Designing a minibinder for a four helix bundle protein from Weeksellaceae

Target sequence: MNKIKINLDKSNLNAIVYILMNFEIPVEASNFAFKALLSICEDVCIKLEKKAITERKNTKNFNISLKYFEAFALENVLRLFLDQNNEEHYILNSARLVANQINAKL

Starting binder: QALFKKLKKKYKGKTKDELIEIAMETGKKPGMDSDELKRILRRVEEEAAKASSNPAKRDRLVRNGIIQIIAHLQKYVLN

Backbone model:
Amino acid sequence: MNKIKINLDKSNLNAIVYILMNFEIPVEASNFAFKALLSICEDVCIKLEKKAITERKNTKNFNISLKYFEAFALENVLRLFLDQNNEEHYILNSARLVANQINAKL
Amino acid sequence: QALFKKLKKKYKGKTKDELIEIAMETGKKPGMDSDELKRILRRVEEEAAKASSNPAKRDRLVRNGIIQIIAHLQKYVLN
């Protein structure tokens, strides 16, 4: 099964984990597609948390491999987060970086 | 939202299996094979099952959810 690689540093990764763990994205009760994508992102978050521990002392960029459906779910969830947050700060920039890399490769 | 509404009209009367076929065709562009797409669709079914134990209502919720997935997949289709 082919995978998508995204390239980021530990600070970008920590920002993504923060979004997935702490941001309660309001989803309409009838939007079962997005509920499904959020469910997939819960599993992705576990993978990302483990990677963050592994790379905690790494000062360089590294790759994270995602299955295509994981990447699809992650991009769509990050885009929803970005739609709800207009402030420019590091967390939003990290979400854009990851979402844009996925979009380019899918 | 607007795309979902448009696709809901376009696919009026389609069965769940027909919508799955459409989703699989649409998912080819973002590189998802049938196994990957099935992982997404299984989660849609699971979320619909949480919302209702009524089989007819669950079927309707699943069909709408699949159309929403097709709308998300369309973002990656060049044509």

The structures and binding effects described here are inferred by computation, not observed in experiments.

1. Q: What do p.Gly31Tyr, p.Met32Pro and p.Leu61Val do to the starting binder, our baseline? Gly31 grazes target Tyr68, Met32 rests on target Tyr68, Phe69 and Phe72, and Leu61 meets target Phe32. A: The design scores far below the baseline, with no reliable binding mode. Proline may stiffen the loop and forfeit methionine's aromatic contacts, but any of the edits could be responsible.

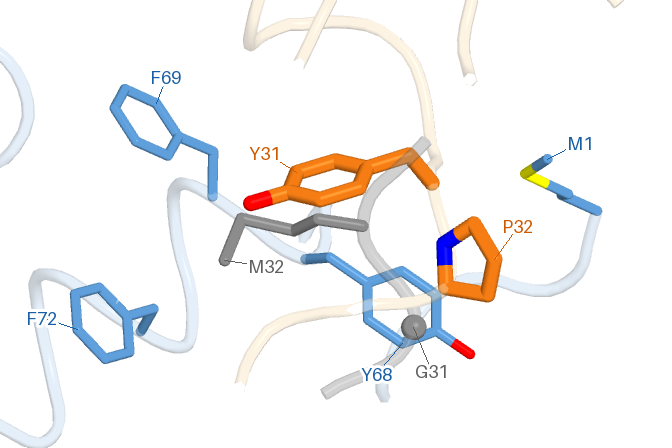
Binder edits p.Met32Pro and p.Gly31Tyr near target Tyr68, Phe69 and Phe72, with old side chains gray, new ones orange and target residues blue. Dashes in these pictures mark polar contacts in a single prediction; the text counts only contacts that most of the models share.

2. Q: How do p.Pro30Ala, p.Arg39Val and p.Gly65Ala fare? Pro30 brushes target Tyr68 and Leu106, Arg39 lies on target Phe69 near the like-charged Lys67, and Gly65 skims target Ala33. A: Scoring above the baseline, this design replaces it. Ala30 makes a backbone hydrogen bond to target Tyr68, Val39 keeps the Phe69 contact without the repulsion, and Ala65 packs against target Phe32 and Ala33. Each could contribute.

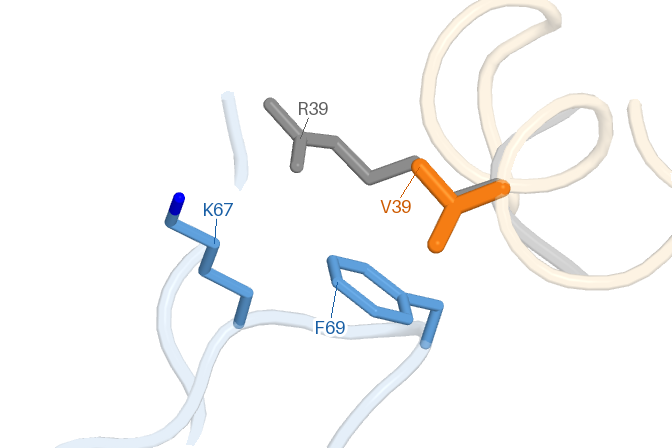
Binder p.Arg39Val beside target Lys67 and Phe69.

3. Q: What follows from p.Arg43Tyr, p.Ala65Asp and p.Gln68Trp? Arg43 hydrogen-bonds to target Ser39 and forms a salt bridge with target Asp43, Ala65 touches target Phe32 and Ala33, and Gln68 meets target Asn31 and Ala33. A: The result scores far below the baseline, and its placement is uncertain. Losing the positive charge or pressing aspartate against a nonpolar surface might explain it.

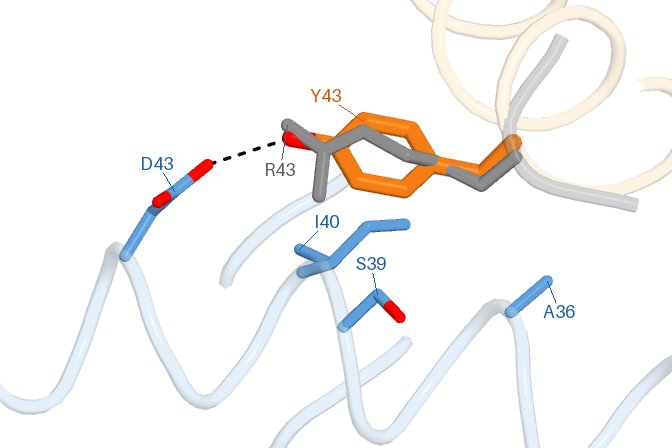
Binder p.Arg43Tyr among target Ala36, Ser39, Ile40 and Asp43.

4. Q: What about p.Ala65Arg alone, where the binder's methyl group meets target Phe32 and Ala33? A: It scores far below the baseline, leaving no convincing complex. A long, charged side chain probably cannot fit this close, nonpolar contact.

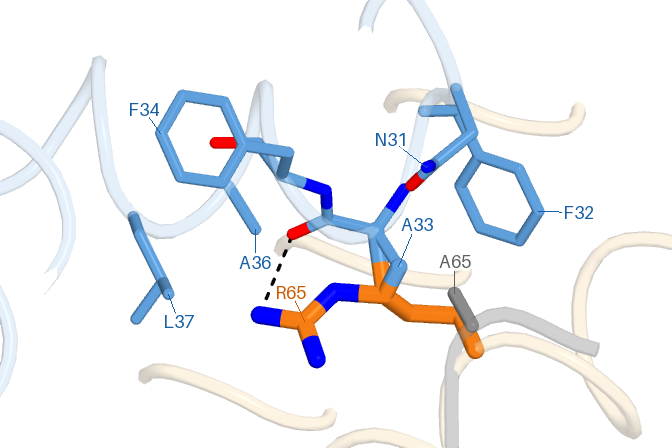
Binder p.Ala65Arg near target Phe32, Ala33 and Ala36.

5. Q: Where do p.Val39Trp, p.Ile69Trp and p.Leu73Met lead? Val39 touches target Phe69, Ile69 target Ala33 and Leu37, and Leu73 target Phe72. A: Together they score far below the baseline, without a dependable docking position. The side chains remain hydrophobic, so shape is the likelier problem, perhaps crowding by the tryptophans.

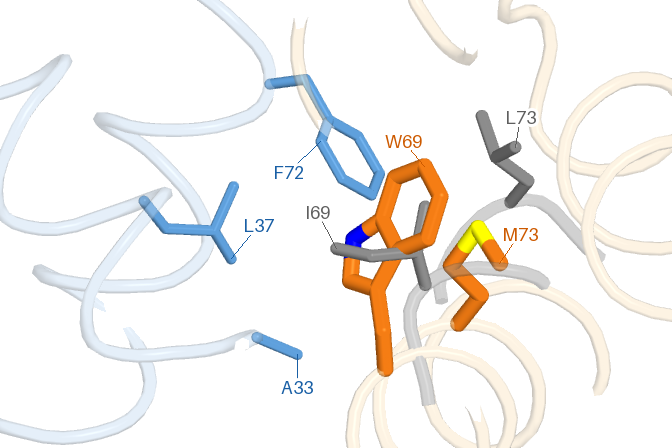
Binder p.Ile69Trp and p.Leu73Met facing target Ala33, Leu37 and Phe72.

6. Q: What happens with p.Glu36Ile, p.Gln68His and p.Lys75Asn? Glu36 packs against target Met1, Tyr68 and Phe69 and hydrogen-bonds to the Tyr68 backbone. Gln68 touches target Asn31 and Ala33, and Lys75 hydrogen-bonds to target Asn76. A: This design scores far below the baseline and cannot be placed with confidence. Isoleucine's side chain cannot accept a hydrogen bond, and asparagine has less reach than lysine, so either could matter.

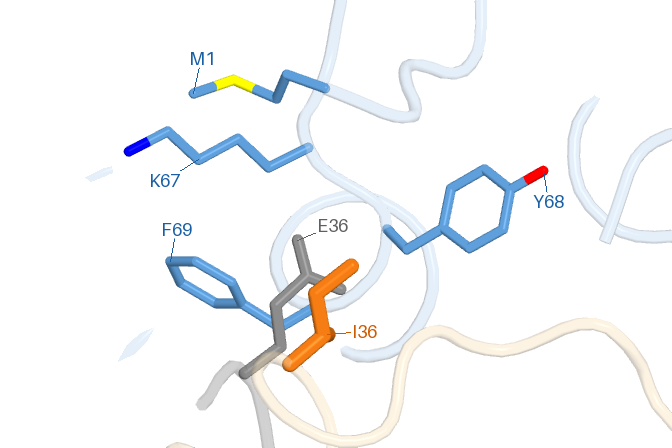
Binder p.Glu36Ile near target Met1, Tyr68 and Phe69.

7. Q: How does p.Arg43Lys compare? Arg43 lies over target Ala36 and Ile40, bonds to the side chain and backbone of target Ser39, and pairs with target Asp43. A: Lysine scores above the baseline and is carried forward. It keeps the packing and the Ser39 side-chain bond, though the backbone bond and salt bridge disappear in this model. Elsewhere, binder Ala48 reaches target Phe32 and binder Gln68 bonds to the target backbone, while some other packing is lost. The slimmer side chain may let the helices settle differently.

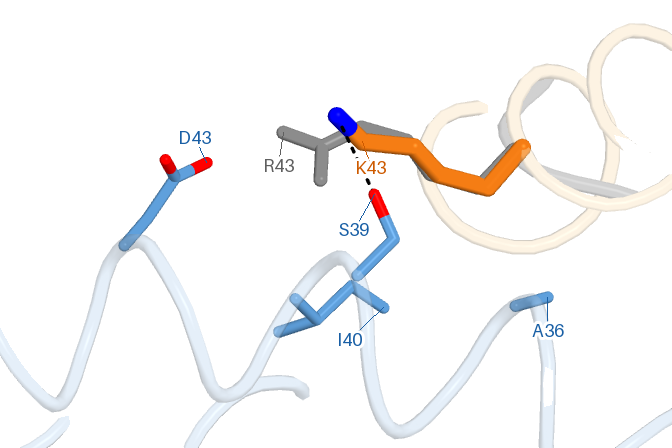
Binder p.Arg43Lys among target Ala36, Ser39, Ile40 and Asp43.

8. Q: What does p.Val39Asp do where valine rests on target Phe69? A: The design scores far below the baseline, and no trustworthy arrangement emerges. Although target Lys67 is nearby, a carboxylate is probably a poor partner for the aromatic ring.

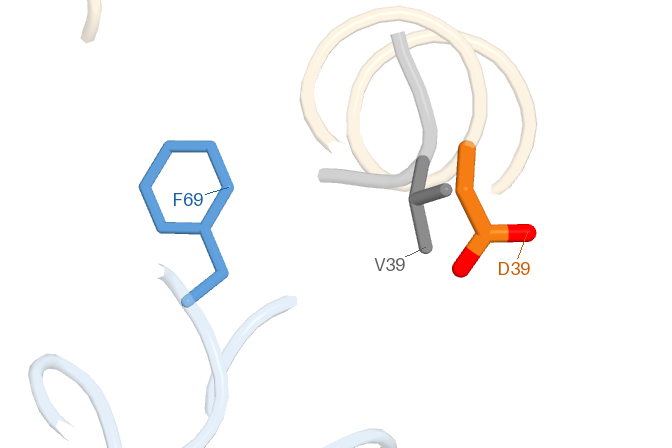
Binder p.Val39Asp beside target Phe69.

9. Q: What comes of p.Gly31Ser, p.Glu36Gln and p.Ala48Gly? Gly31 grazes target Tyr68, Glu36 touches target Met1 and bonds to the backbone of target Tyr68 and Phe69, and Ala48 meets target Phe32. A: The combination scores far below the baseline. Ser31 still only grazes, Gln36 keeps the bonds but loses Met1, Gly48 nearly leaves Phe32, and binder Met32 loses Phe69. These changes hardly explain so large a drop, though a neutral amide may bond more weakly and glycine may loosen the helix.

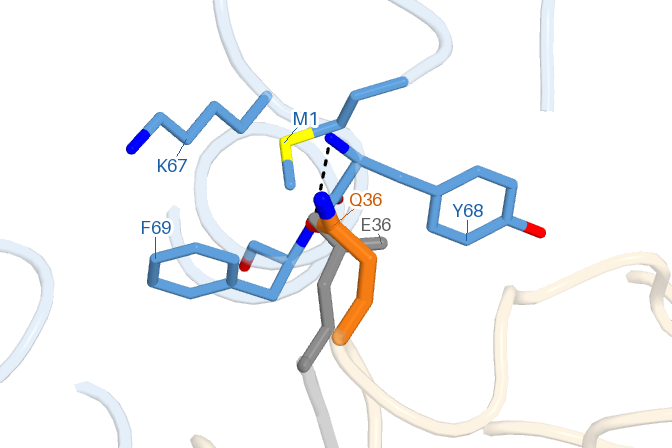
Binder p.Glu36Gln near target Met1, Tyr68 and Phe69.

10. Q: And p.Val39Glu, again replacing the valine on target Phe69? A: Glutamate scores far below the baseline, even though it still touches the ring. Together with the aspartate result, this suggests that negative charge is unwelcome here.

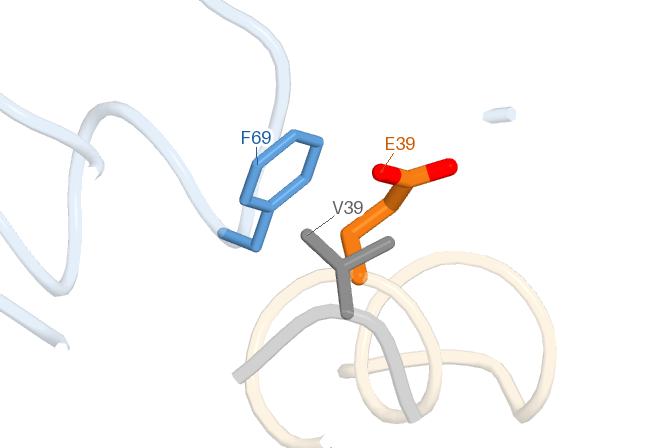
Binder p.Val39Glu beside target Phe69.

11. Q: What is the effect of p.Ala48Val, p.Ser53Tyr and p.His72Leu? Ala48 touches target Phe32, Ser53 has no lasting target contact, and His72 sits against target Phe34, Phe72 and Asn76, hydrogen-bonding to the last. A: The design scores above the baseline and takes its place. Leu72 keeps those neighbours without the hydrogen bond, Val48 stays on Phe32, and Tyr53 makes no steady contact. Better hydrophobic packing against the phenylalanines may outweigh the lost bond, though no edit is isolated.

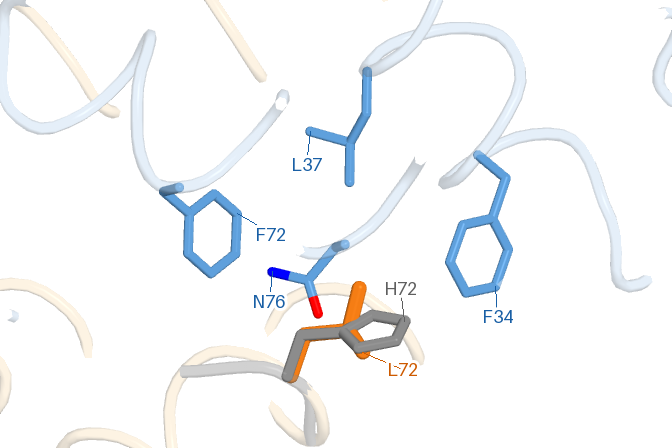
Binder p.His72Leu among target Phe34, Leu37, Phe72 and Asn76.

12. Q: Where do p.Val44Ile, p.Leu61Gln and p.Gln68Phe land? Val44 touches target Ala36, Leu61 target Ala29 and Phe32, and Gln68 target Ala33 and Phe34. A: They score about level with the baseline, which stays. Ile44 and Phe68 keep the same partners, while Gln61 retains only Phe32. These positions may be tolerant, or their effects may cancel.

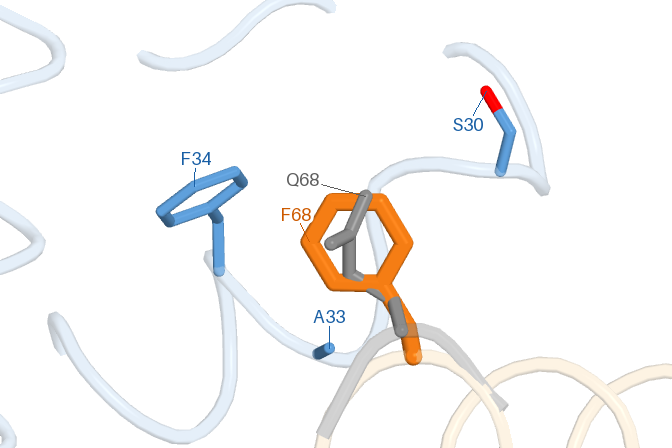
Binder p.Gln68Phe near target Ser30, Ala33 and Phe34.

13. Q: What does p.Gln68His do by itself, where glutamine lies on target Ala33 and Phe34? A: It scores much like the baseline and is not kept. Histidine preserves the packing and adds a hydrogen bond to the target Ser30 backbone, with no clear benefit. Design 6 therefore probably suffers from its other edits, although its baseline differs.

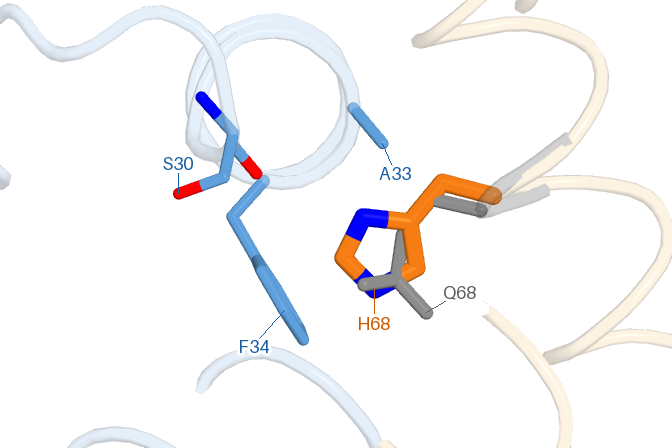
Binder p.Gln68His near target Ser30, Ala33 and Phe34.

14. Q: How do p.Val44Ile, p.Gln68Phe and p.Leu78Asn work together? Val44 meets target Ala36, Gln68 meets target Ala33 and Phe34, and Leu78 has no stable target partner. A: The design scores roughly even with the baseline, so the baseline stands. Phe68 also reaches target Asn31, Ile44 remains on Ala36, and Asn78 stays free. The extra bulk seems to fit without adding much.

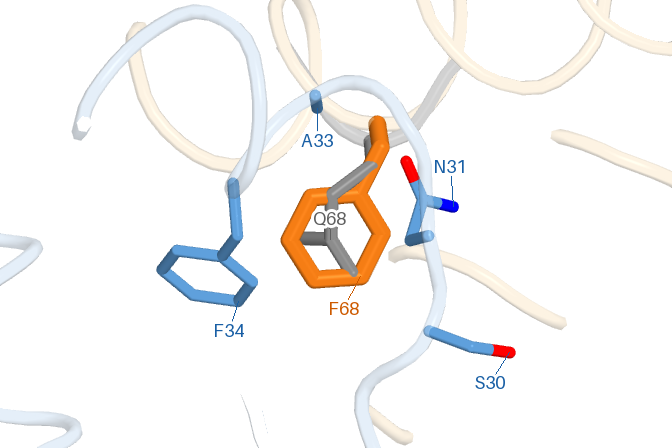
Binder p.Gln68Phe near target Asn31, Ala33 and Phe34.

15. Q: What about p.Ala51Val, p.Val62Ile and p.Gln68Phe? Ala51 touches target Phe32, Val62 makes no regular target contact, and Gln68 rests on target Ala33 and Phe34. A: Scoring about the same as the baseline, the design is set aside. Val51 loses Phe32 as binder Tyr53 picks it up, Ile62 stays clear, and Phe68 adds target Asn31. The contacts appear reshuffled rather than improved.

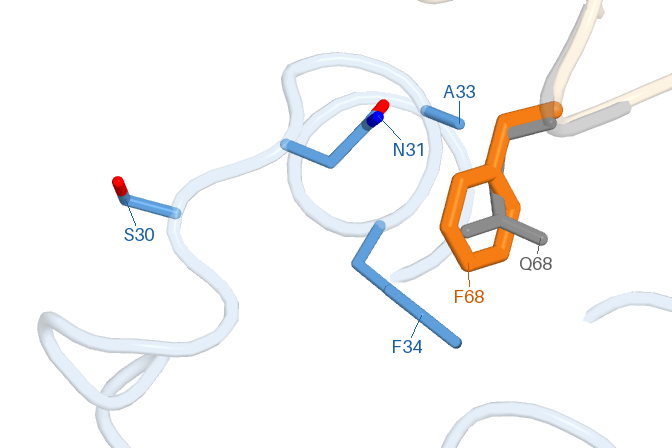
Binder p.Gln68Phe beside target Asn31, Ala33 and Phe34.

16. Q: What happens with p.Ala65Tyr, where alanine packs against target Phe32 and Ala33? A: Tyrosine scores below the baseline. It keeps both partners, but binder Ile40 loses target Leu37 and binder Leu61 loses target Ala29. The ring may wedge the surfaces apart, which fits the arginine result.

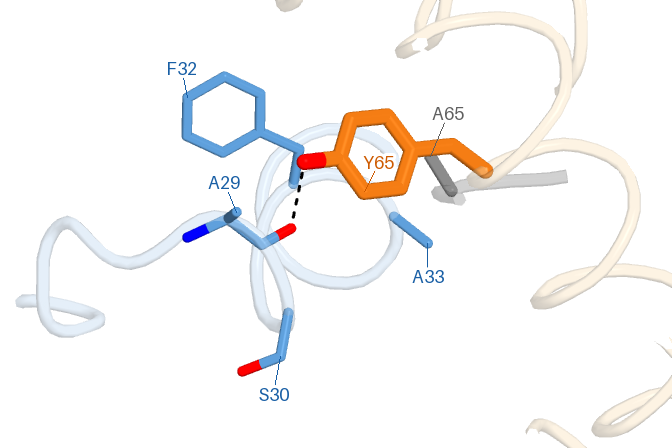
Binder p.Ala65Tyr near target Ala29, Phe32 and Ala33.

Design 11 is the best overall, scoring far above the start with a confidently predicted interface. It carries p.Pro30Ala, p.Arg39Val, p.Arg43Lys, p.Ala48Val, p.Ser53Tyr, p.Gly65Ala and p.His72Leu.

Final binder: QALFKKLKKKYKGKTKDELIEIAMETGKKAGMDSDELKVILRKVEEEVAKASYNPAKRDRLVRNAIIQIIALLQKYVLN

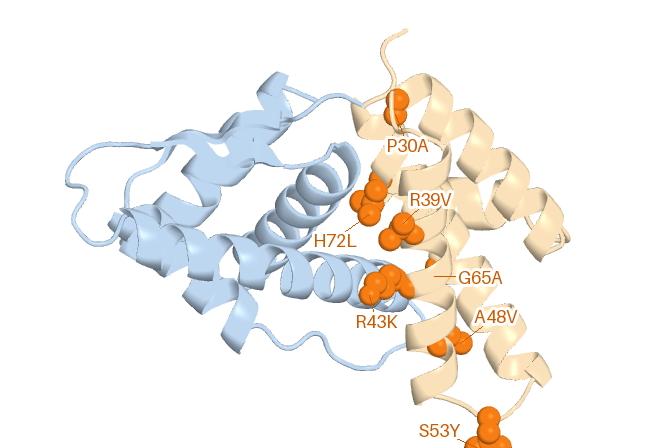
The final complex, with the target pale blue, the binder pale orange and side chains that differ from the start as orange spheres.

The predictions favor a binder that covers the target's aromatic residues with moderately sized hydrophobic side chains. Binder Met32, Val39, Ile40, Leu72, Leu73 and Tyr76 cover the patch formed by target Phe34, Tyr68, Phe69 and Phe72. Binder Val48, Ala51, Leu61, Ala65 and Ile69 gather around target Phe32 and Ala33.

Polar contacts complete the modelled interface. Binder Glu36 bonds to the target Phe69 backbone, and binder Tyr76 to target Glu75 and Asn76. At binder position 43, lysine is preferred to arginine, bonding to target Ser39 and, in the final model, pairing with target Asp43.

Binder position 68 tolerates glutamine, histidine or phenylalanine. The predictions disfavor acidic residues at binder position 39 and bulky ones at 65. On the weaker evidence of combined edits, they also argue against proline at 32, tryptophan at 39 or 69, and replacing Glu36.